# Nanobody substitutions against a RelE/StbE toxin

The target is an archaeal type II toxin-antitoxin mRNA interferase toxin of the RelE/StbE family.

Target sequence: MKYKLQLSNKTLKHLKKLDKYQKIEIIKVFQRIVDNPYMFKPLRYELKGYYRARIGRYRIIFKIDKDIVFIVGIEHRKKAY

Starting nanobody, numbered sequentially along the chain: QVQLVESGGALVQPGGSLRLSCAASGFTSRIVLNRWYRQAPGKEREWVAGMFVDDDTTSYEDSVKGRFTISRDDARNTVYLQMNSLKPEDTAVYYCNVLNTFQYWGQGTQVTVSS

Predicted structure:
Amino acid sequence: MKYKLQLSNKTLKHLKKLDKYQKIEIIKVFQRIVDNPYMFKPLRYELKGYYRARIGRYRIIFKIDKDIVFIVGIEHRKKAY
Amino acid sequence: QVQLVESGGALVQPGGSLRLSCAASGFTSRIVLNRWYRQAPGKEREWVAGMFVDDDTTSYEDSVKGRFTISRDDARNTVYLQMNSLKPEDTAVYYCNVLNTFQYWGQGTQVTVSS
Repeated sequence: MKYKLQLSNKTLKHLKKLDKYQKIEIIKVFQRIVDNPYMFKPLRYELKGYYRARIGRYRIIFKIDKDIVFIVGIEHRKKAY
Repeated sequence: QVQLVESGGALVQPGGSLRLSCAASGFTSRIVLNRWYRQAPGKEREWVAGMFVDDDTTSYEDSVKGRFTISRDDARNTVYLQMNSLKPEDTAVYYCNVLNTFQYWGQGTQVTVSS
């Protein structure tokens, strides 16, 4: 089954702020998520139903709804835990 | 209505060159990423190249680095993939991909590298 990729507006804004190293990697990671989103780590508790992919110091948070992979946001790991 | 139309696919000999085009129309918001993908018979679709529109940062899959170049003509809203030193392994349907709020795919253009 082929997945469609959607980005939140928050994610779109964040992409412009990534450094060049991270921009190079994000192109690859989005492909991997769309190809096999269930291979990524599911989140627990209050974020049950969401998944996480890592890219350097950032984490990509997404959810899967039918054939749509929706990228909710990109988070920086420097935040408390 | 958003449309992506690839063109330029052809049959070429090993060592040859091709330039693929992807004309975009119907976009009302800025494009964030332009990407090229390819899918060989019996294989999964794989990423080939990408470009961030705002600063022209590019990235390439290792097997095409140095041989392929992604570029963009903003005035024509068109993305190109210049493919040099083509190998039989580059045989595939090549897909244009555009990303903003949504991801958009073209229909694909066939590239065949064969003697």

Nothing here was measured: all structures and binding outcomes are computed predictions.

## CDR3 and its neighbouring loops

Design 1. The starting binder is the incumbent, the best design so far, and the model cannot place it reliably on the target. Suppose its CDR3 receives Leu99→Ile, Asn100→Tyr and Phe102→Tyr. Would that be an upgrade?

Result: No, a predicted downgrade. The added aromatic bulk brings no dependable placement, so contacts cannot explain the decline.

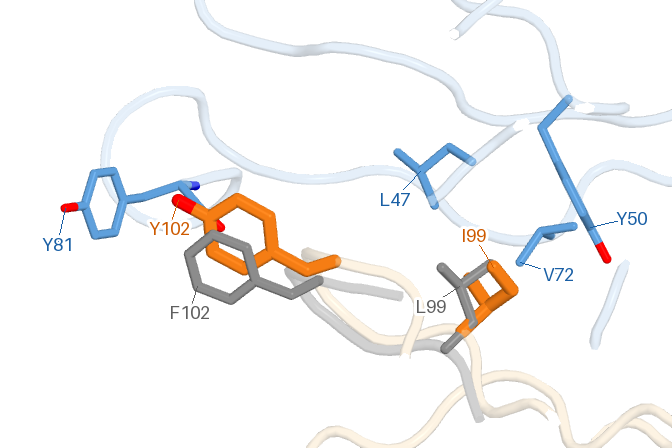
Leu99→Ile and Phe102→Tyr with target Leu47, Tyr50, Val72 and Tyr81, the old binder overlaid on the new pose (old side chains gray, new orange, target blue). Here and below, any dashes link polar atoms that lie close in one sampled model; the discussion ignores those that don't recur across predictions.

Design 2. Do Thr57→Tyr in CDR2 and Leu99→Ile and Gln103→Asn in CDR3, all at binder positions without established partners, strengthen binding?

Result: No, predicted binding gets weaker, and the placement stays uncertain. Ile99 has now appeared in two poorer designs, though never alone.

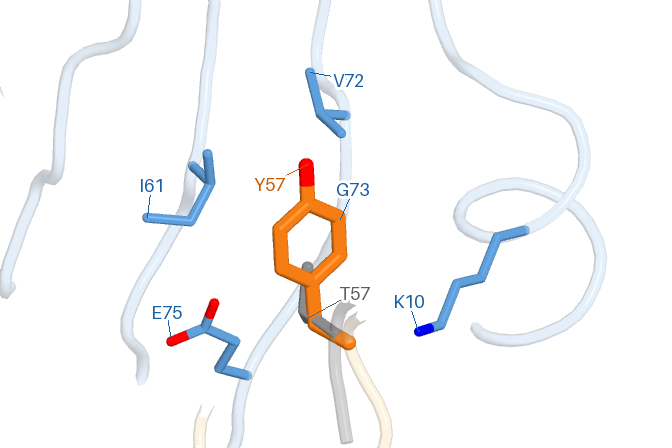
Thr57→Tyr with target Lys10, Ile61, Val72 and Glu75, the old binder overlaid on the new pose.

Design 3. Do the binder substitutions Gly50→Asn and Ser59→Tyr in CDR2, with Phe102→Tyr, compromise binding relative to the still unplaced incumbent?

Result: Yes, they are predicted to compromise it. The larger polar side chains yield no trustworthy interface from which to read a cause.

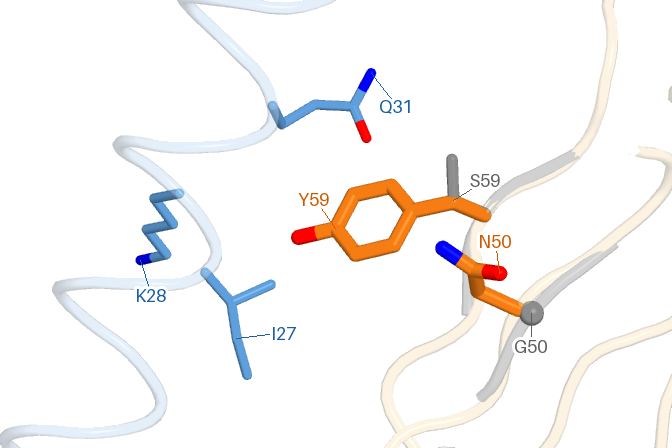
Ser59→Tyr and Gly50→Asn with target Ile27, Lys28 and Gln31, the old binder overlaid on the new pose.

Design 4. The binder's CDR3 has no known contacts to lose. How do Asn100→Glu, Phe102→Leu and Gln103→Ser affect complex formation?

Result: Complex formation is predicted to be disfavoured. The target is rich in lysine, but this added negative charge comes with no convincing docking.

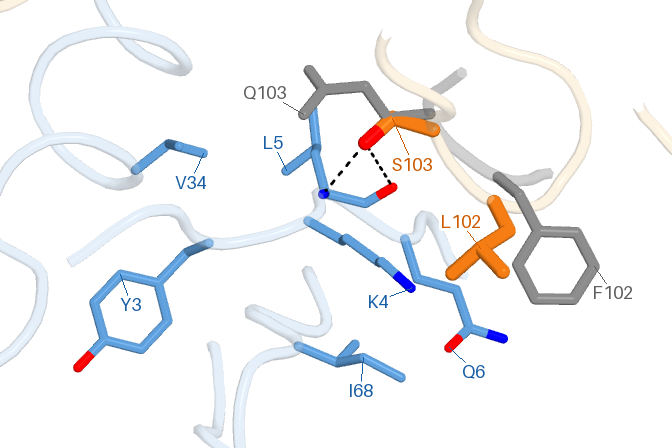
Gln103→Ser and Phe102→Leu with target Tyr3, Lys4, Leu5 and Gln6.

Design 5. Evaluate Leu33→Ile in CDR1, Asp55→Leu in CDR2 and Leu99→Phe in CDR3, again without defined partners: better binder, worse binder, or equivalent?

Result: A worse binder, by prediction. Making these loops more hydrophobic leaves the binding site unresolved.

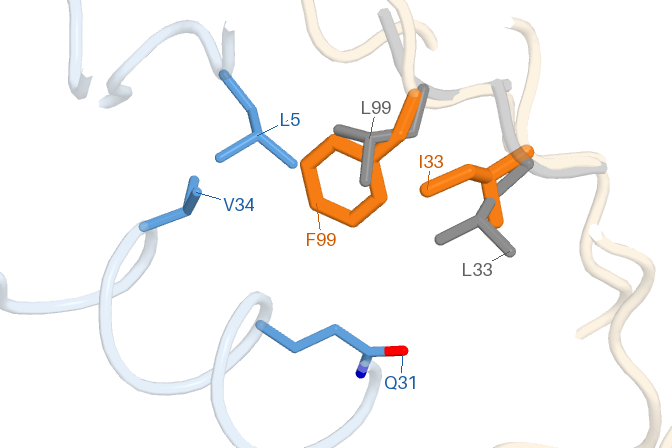
Leu99→Phe and Leu33→Ile with target Leu5, Gln31 and Val34, the old binder overlaid on the new pose.

Design 6. What consequence do Gly50→Arg, Asp54→Phe and Ser59→Gly have in the binder's as yet unanchored CDR2?

Result: Predicted binding becomes weaker. Extra positive charge may suit a basic target poorly, but there are no reliable contacts to support that inference.

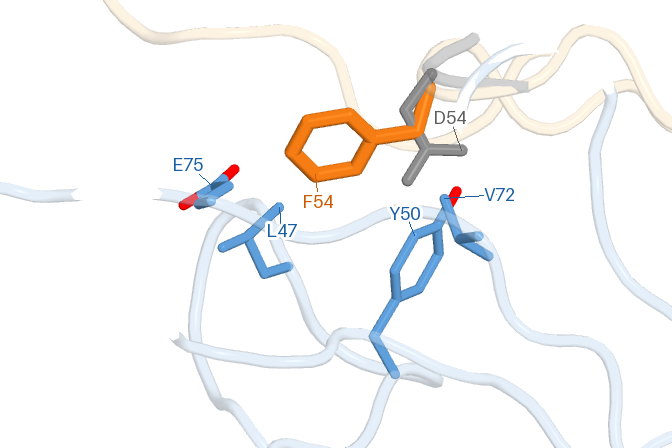
Asp54→Phe with target Leu47, Tyr50, Val72 and Glu75, the old binder overlaid on the new pose.

Design 7. Suppose the starting binder, its contacts still unknown, takes Leu33→Met and Asn34→Thr in CDR1, plus Asn100→Ser. Would that be an upgrade?

Result: No, more of a wash in the prediction. These conservative substitutions leave the position on the target in doubt, and the incumbent stays.

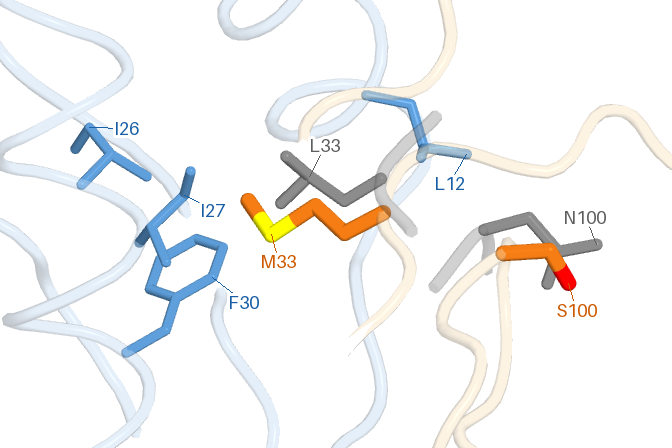
Leu33→Met and Asn100→Ser with target Leu12, Ile26, Ile27 and Phe30.

Design 8. Do Asn100→Ser, Phe102→Arg and Gln103→Thr, in the binder's unplaced CDR3, strengthen binding?

Result: No, binding is expected to weaken, for no structural reason the model can show. None of the substitutions so far is carried forward.

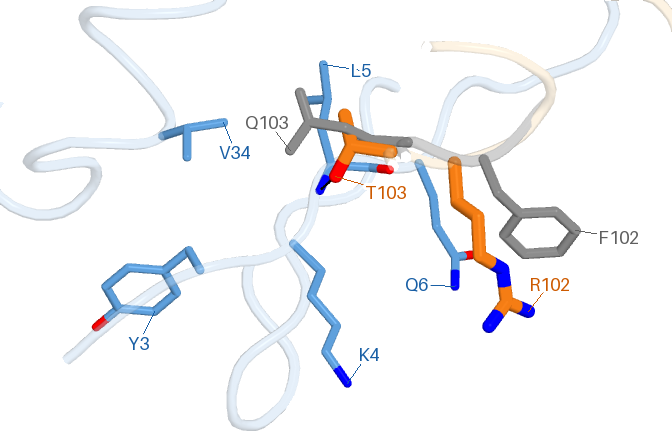
Gln103→Thr and Phe102→Arg with target Tyr3, Lys4, Leu5 and Gln6.

## CDR2 and nearby positions

Design 9. The binder's Gly50 and Thr58 have no assignable contacts. Do Gly50→Phe and Thr58→Ser compromise binding?

Result: No, they bring a large predicted improvement, and this design becomes the incumbent. The binder now has a well-defined position, with Phe50 lying against Ile24, Ile27 and Lys28 on a target helix and Ser58 just grazing the target's Ile24.

A phenyl ring can cover exposed isoleucines and the hydrocarbon stem of a lysine, which glycine cannot do. That suggests Phe50 matters most, although the two substitutions are not tested separately.

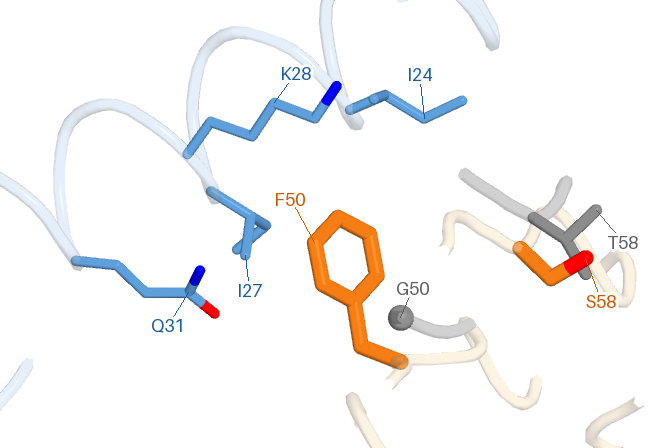
Gly50→Phe and Thr58→Ser with target Ile24, Ile27, Lys28 and Gln31.

Design 10. The binder's Leu33 rests on target Ile27, Phe50 covers target Ile24, Ile27 and Lys28, and Asn100 brushes target Leu7 and Leu12. How do Leu33→Val, Phe50→Ser and Asn100→Asp affect complex formation?

Result: Complex formation is predicted to be strongly disfavoured, and the defined placement disappears. Shrinking both side chains on the target's Ile27 probably uncovers that patch, while Asp100 may put a charge beside leucines. The incumbent stays.

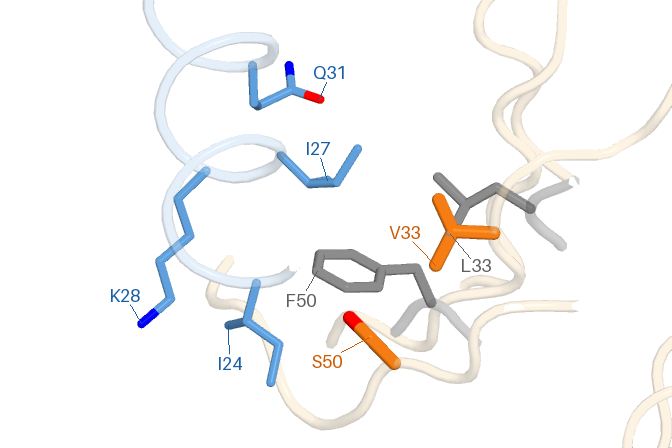
Phe50→Ser and Leu33→Val with target Ile24, Ile27, Lys28 and Gln31.

Design 11. The binder's Arg30 has no consistent partner, Ser59 meets target Ile24, and Phe102 lies against Gln6 on a target strand. Do Arg30→Asn, Ser59→Ala and Phe102→Arg make a better, worse or equivalent binder?

Result: A better binder, as modelled, and all three substitutions enter the incumbent. Each position has the same contacts as before, so these do not explain the gain. Alanine may suit the target's Ile24 better than a hydroxyl does. Arg102 also appeared in the poorer design 8, so it is no general remedy.

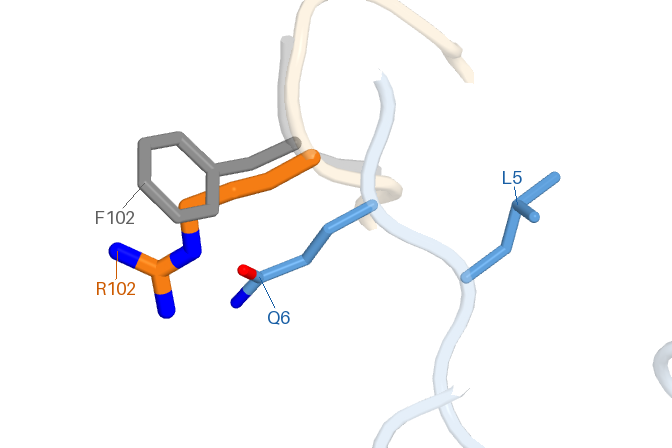
Phe102→Arg with target Leu5 and Gln6.

Design 12. The binder's Phe52 sits against target Lys23 and Ile27, while Ser58 only skims target Ile24. What consequence do Phe52→Leu and Ser58→Thr have?

Result: Predicted binding becomes much weaker, with no reliable placement, and neither substitution is kept. Leucine may lack the broad face needed to span these helix residues. However, Thr58 also undoes part of design 9, so the loss could come from either position.

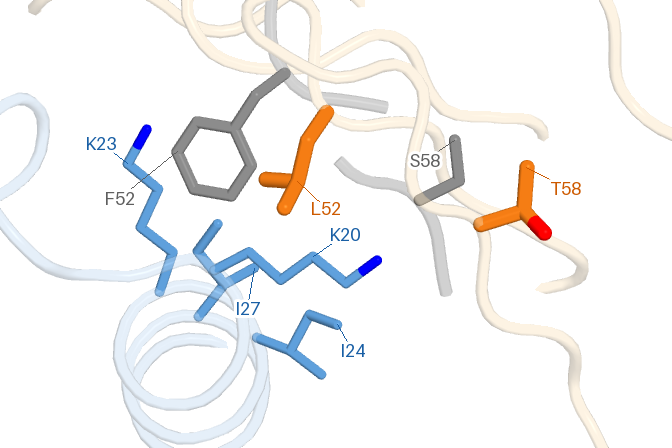
Phe52→Leu and Ser58→Thr with target Lys20, Lys23, Ile24 and Ile27.

## CDR1, CDR2 and the target's helices

Design 13. The binder's Val32 contacts target Leu12, Asp56 has no regular partner, and Asn100 lightly touches target Leu7 and Leu12. Suppose they undergo Val32→Leu, Asp56→Gly and Asn100→Ser. Would that be an upgrade?

Result: Yes, a predicted upgrade, and the new incumbent carries all three. Leu32 now lies against the target's Leu15 and Lys16, Ser100 keeps the same glancing contacts, and Gly56 stays free of the target. Elsewhere, the binder's Phe52 picks up target Ile24, and Thr57 picks up target Lys23.

Leucine's longer reach plausibly suits this nonpolar surface, and glycine may let CDR2 settle closer. Their contributions cannot be separated.

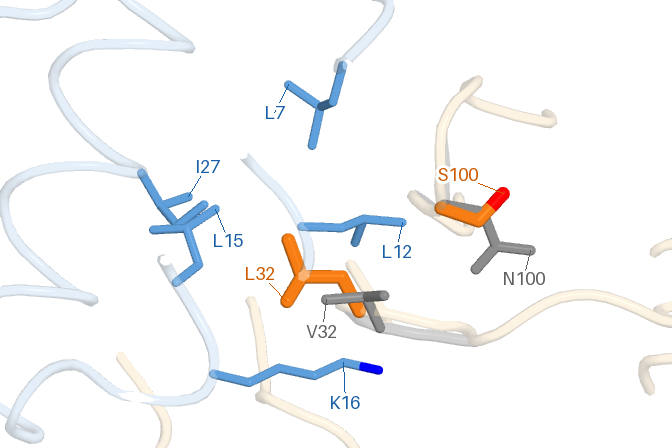
Val32→Leu and Asn100→Ser with target Leu7, Leu12, Leu15 and Lys16.

Design 14. The binder's Phe52 spans target Lys23, Ile24 and Ile27, Asp55 forms a salt bridge with target Lys23, and Ala59 meets target Ile24. Do Phe52→Pro, Asp55→Asn and Ala59→Glu strengthen binding?

Result: No, predicted binding gets far weaker and the model can no longer place the binder. Proline removes the aromatic ring and constrains the backbone, asparagine gives up the charge pairing, and glutamate brings charge to an isoleucine. Any of these could contribute, and the incumbent stays.

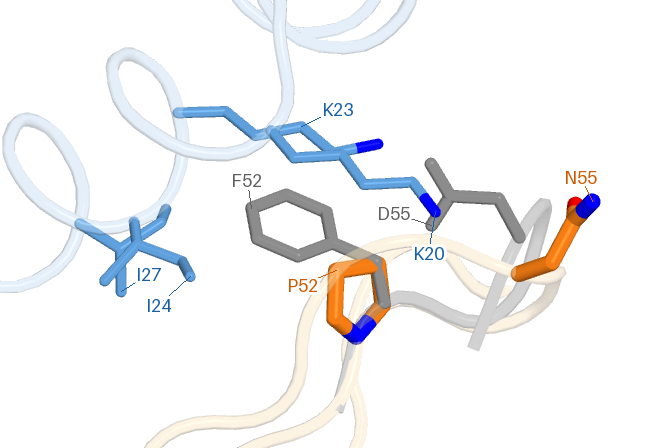
Phe52→Pro and Asp55→Asn with target Lys20, Lys23, Ile24 and Ile27, the variant overlaid on the earlier design's pose.

Design 15. The binder's Phe50 now covers target Ile24, Ile27, Lys28 and Gln31, Asp55 pairs with target Lys23, and Ser58 grazes target Ile24. Do Phe50→Gln, Asp55→Val and Ser58→Ile compromise binding?

Result: Yes, severely in the prediction, so none is retained. No dependable interface survives. Glutamine is probably a poor cover for isoleucines, valine cannot form a salt bridge, and a branched residue at binder position 58 may fit badly.

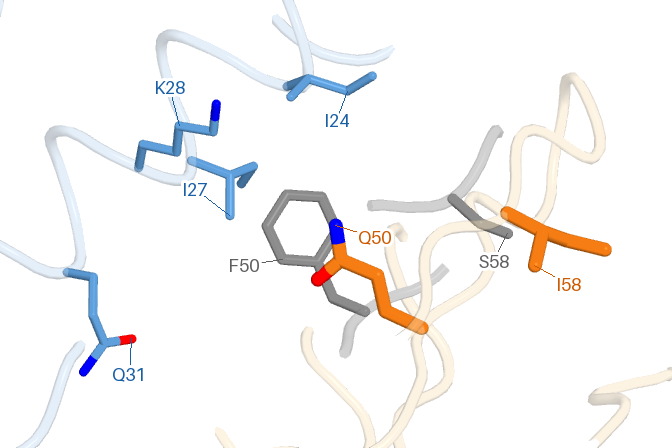
Phe50→Gln and Ser58→Ile with target Ile24, Ile27, Lys28 and Gln31.

Design 16. The binder's Leu32 rests on target Leu15 and Lys16, Phe50 on the patch around target Ile27, and Asp55 pairs with target Lys23. How do Leu32→Phe, Phe50→Ser and Asp55→Glu affect complex formation?

Result: Complex formation is predicted to be heavily disfavoured, with the docking uncertain again, and the incumbent stands. Ser50 is shared with design 10, making it a likely culprit. Phe32 may also be too bulky, and Glu55 keeps the charge but changes its reach.

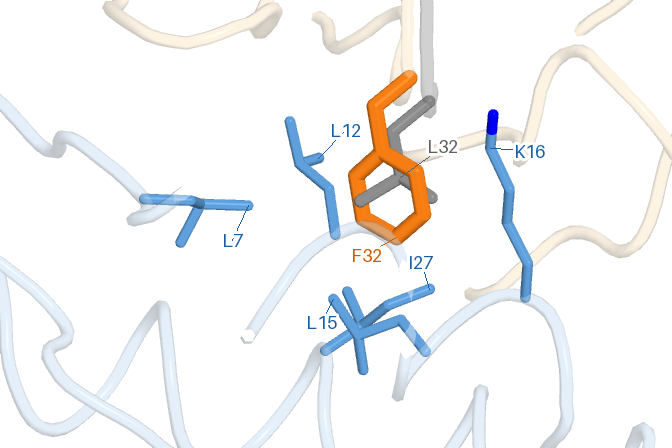
Leu32→Phe with target Leu7, Leu12, Leu15 and Lys16.

Design 17. The binder's Leu32 and Asp55 engage those same partners, and Arg102 lightly touches target Leu5 and Gln6. Evaluate Leu32→Pro, Asp55→Ser and Arg102→Tyr: better, worse or equivalent?

Result: A much worse binder by prediction, though it keeps a defined position. Pro32 contacts target Leu12 instead of Leu15 and Lys16, Ser55 merely brushes target Lys23, and Tyr102 lies against target Gln6. The binder's Phe50 also loses target Lys28 and Gln31, and Phe52 loses target Ile24.

Shorter side chains and a missing salt bridge seem to loosen the grip on the helices, which the tyrosine contact does not repay. The incumbent stays.

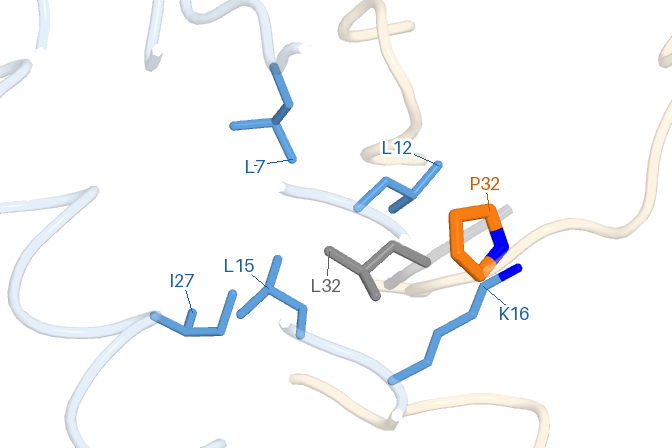
Leu32→Pro with target Leu7, Leu12, Leu15 and Lys16.

Design 18. The binder's Leu33 meets target Ile27, Phe50 covers target Ile24, Ile27, Lys28 and Gln31, and Ala59 meets target Ile24. What consequence do Leu33→Met, Phe50→Gly and Ala59→Ser have?

Result: Essentially none; predicted binding is about the same, and the incumbent is kept. Gly50 hardly reaches target Ile27, but Met33 extends across target Ile26, Ile27 and Phe30, and Ser59 shifts to Ile27.

The binder's Ile31 gains a backbone hydrogen bond to target Lys16, and its Tyr37 contacts and hydrogen-bonds to target Gln31, replacing the bond from binder Arg35. The binder's Trp47 loses target Lys28, and its Phe52 loses target Ile24.

Flexible methionine and this rearrangement may compensate for the missing ring. Context appears to matter, since design 7 also has Met33, Gly50 and Ser59 yet cannot be placed.

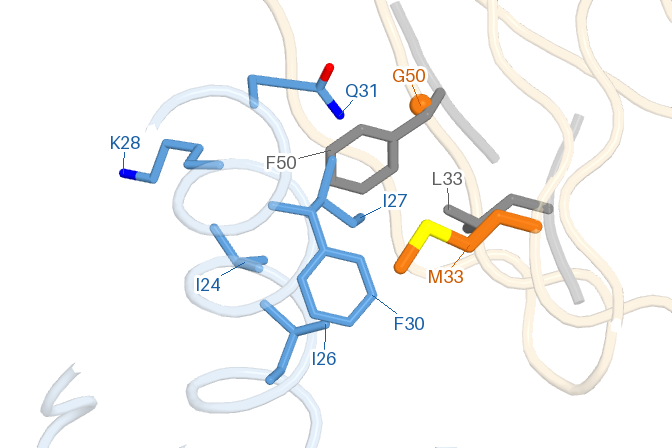
Phe50→Gly and Leu33→Met with target Ile24, Ile26, Ile27, Phe30 and Gln31.

## What the target wants

The best overall is design 13, predicted to bind far better than the start, with a confidently modelled interface. It carries Arg30→Asn, Val32→Leu, Gly50→Phe, Asp56→Gly, Thr58→Ser, Ser59→Ala, Asn100→Ser and Phe102→Arg.

Final sequence: QVQLVESGGALVQPGGSLRLSCAASGFTSNILLNRWYRQAPGKEREWVAFMFVDDGTSAYEDSVKGRFTISRDDARNTVYLQMNSLKPEDTAVYYCNVLSTRQYWGQGTQVTVSS

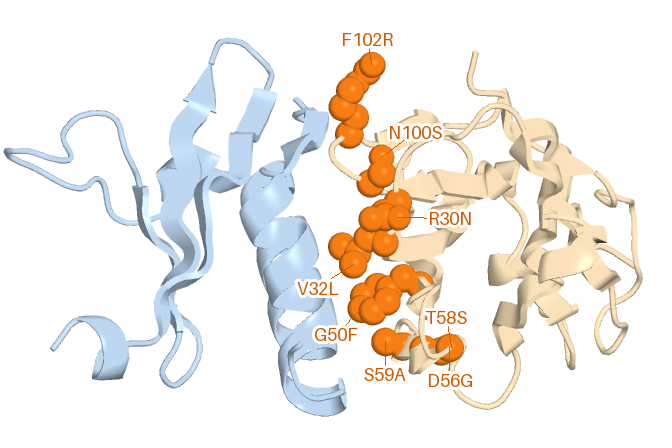
The whole final complex, with the target pale blue, the binder pale orange and side chains that differ from the start as orange spheres.

The predictions favour nonpolar cover for the target helix bearing Ile24, Ile27 and Lys28. The binder supplies aromatic Phe50 and Phe52, supported by Leu33, Thr57, small Ala59 and framework Trp47. Met33 with Gly50 offers a comparable alternative in this background. Nearby, a medium aliphatic side chain, Leu32, suits the target's Leu15 and Lys16.

Around that core, the models favour complementary polar groups: binder Asp54 and Asp55 form salt bridges with target Lys23, and binder Arg35 hydrogen-bonds to target Gln31. In CDR3, Leu99 lies against target Leu5 and Leu7, while Thr101 makes a backbone-to-backbone hydrogen bond with target Leu7 and touches target Asn9.

The predictions argue against polar side chains at binder position 50, replacing Phe52 or Asp55, proline or phenylalanine at 32, and branched residues in place of Ser58. Because each was tried alongside other substitutions, these cautions are inferences from combinations.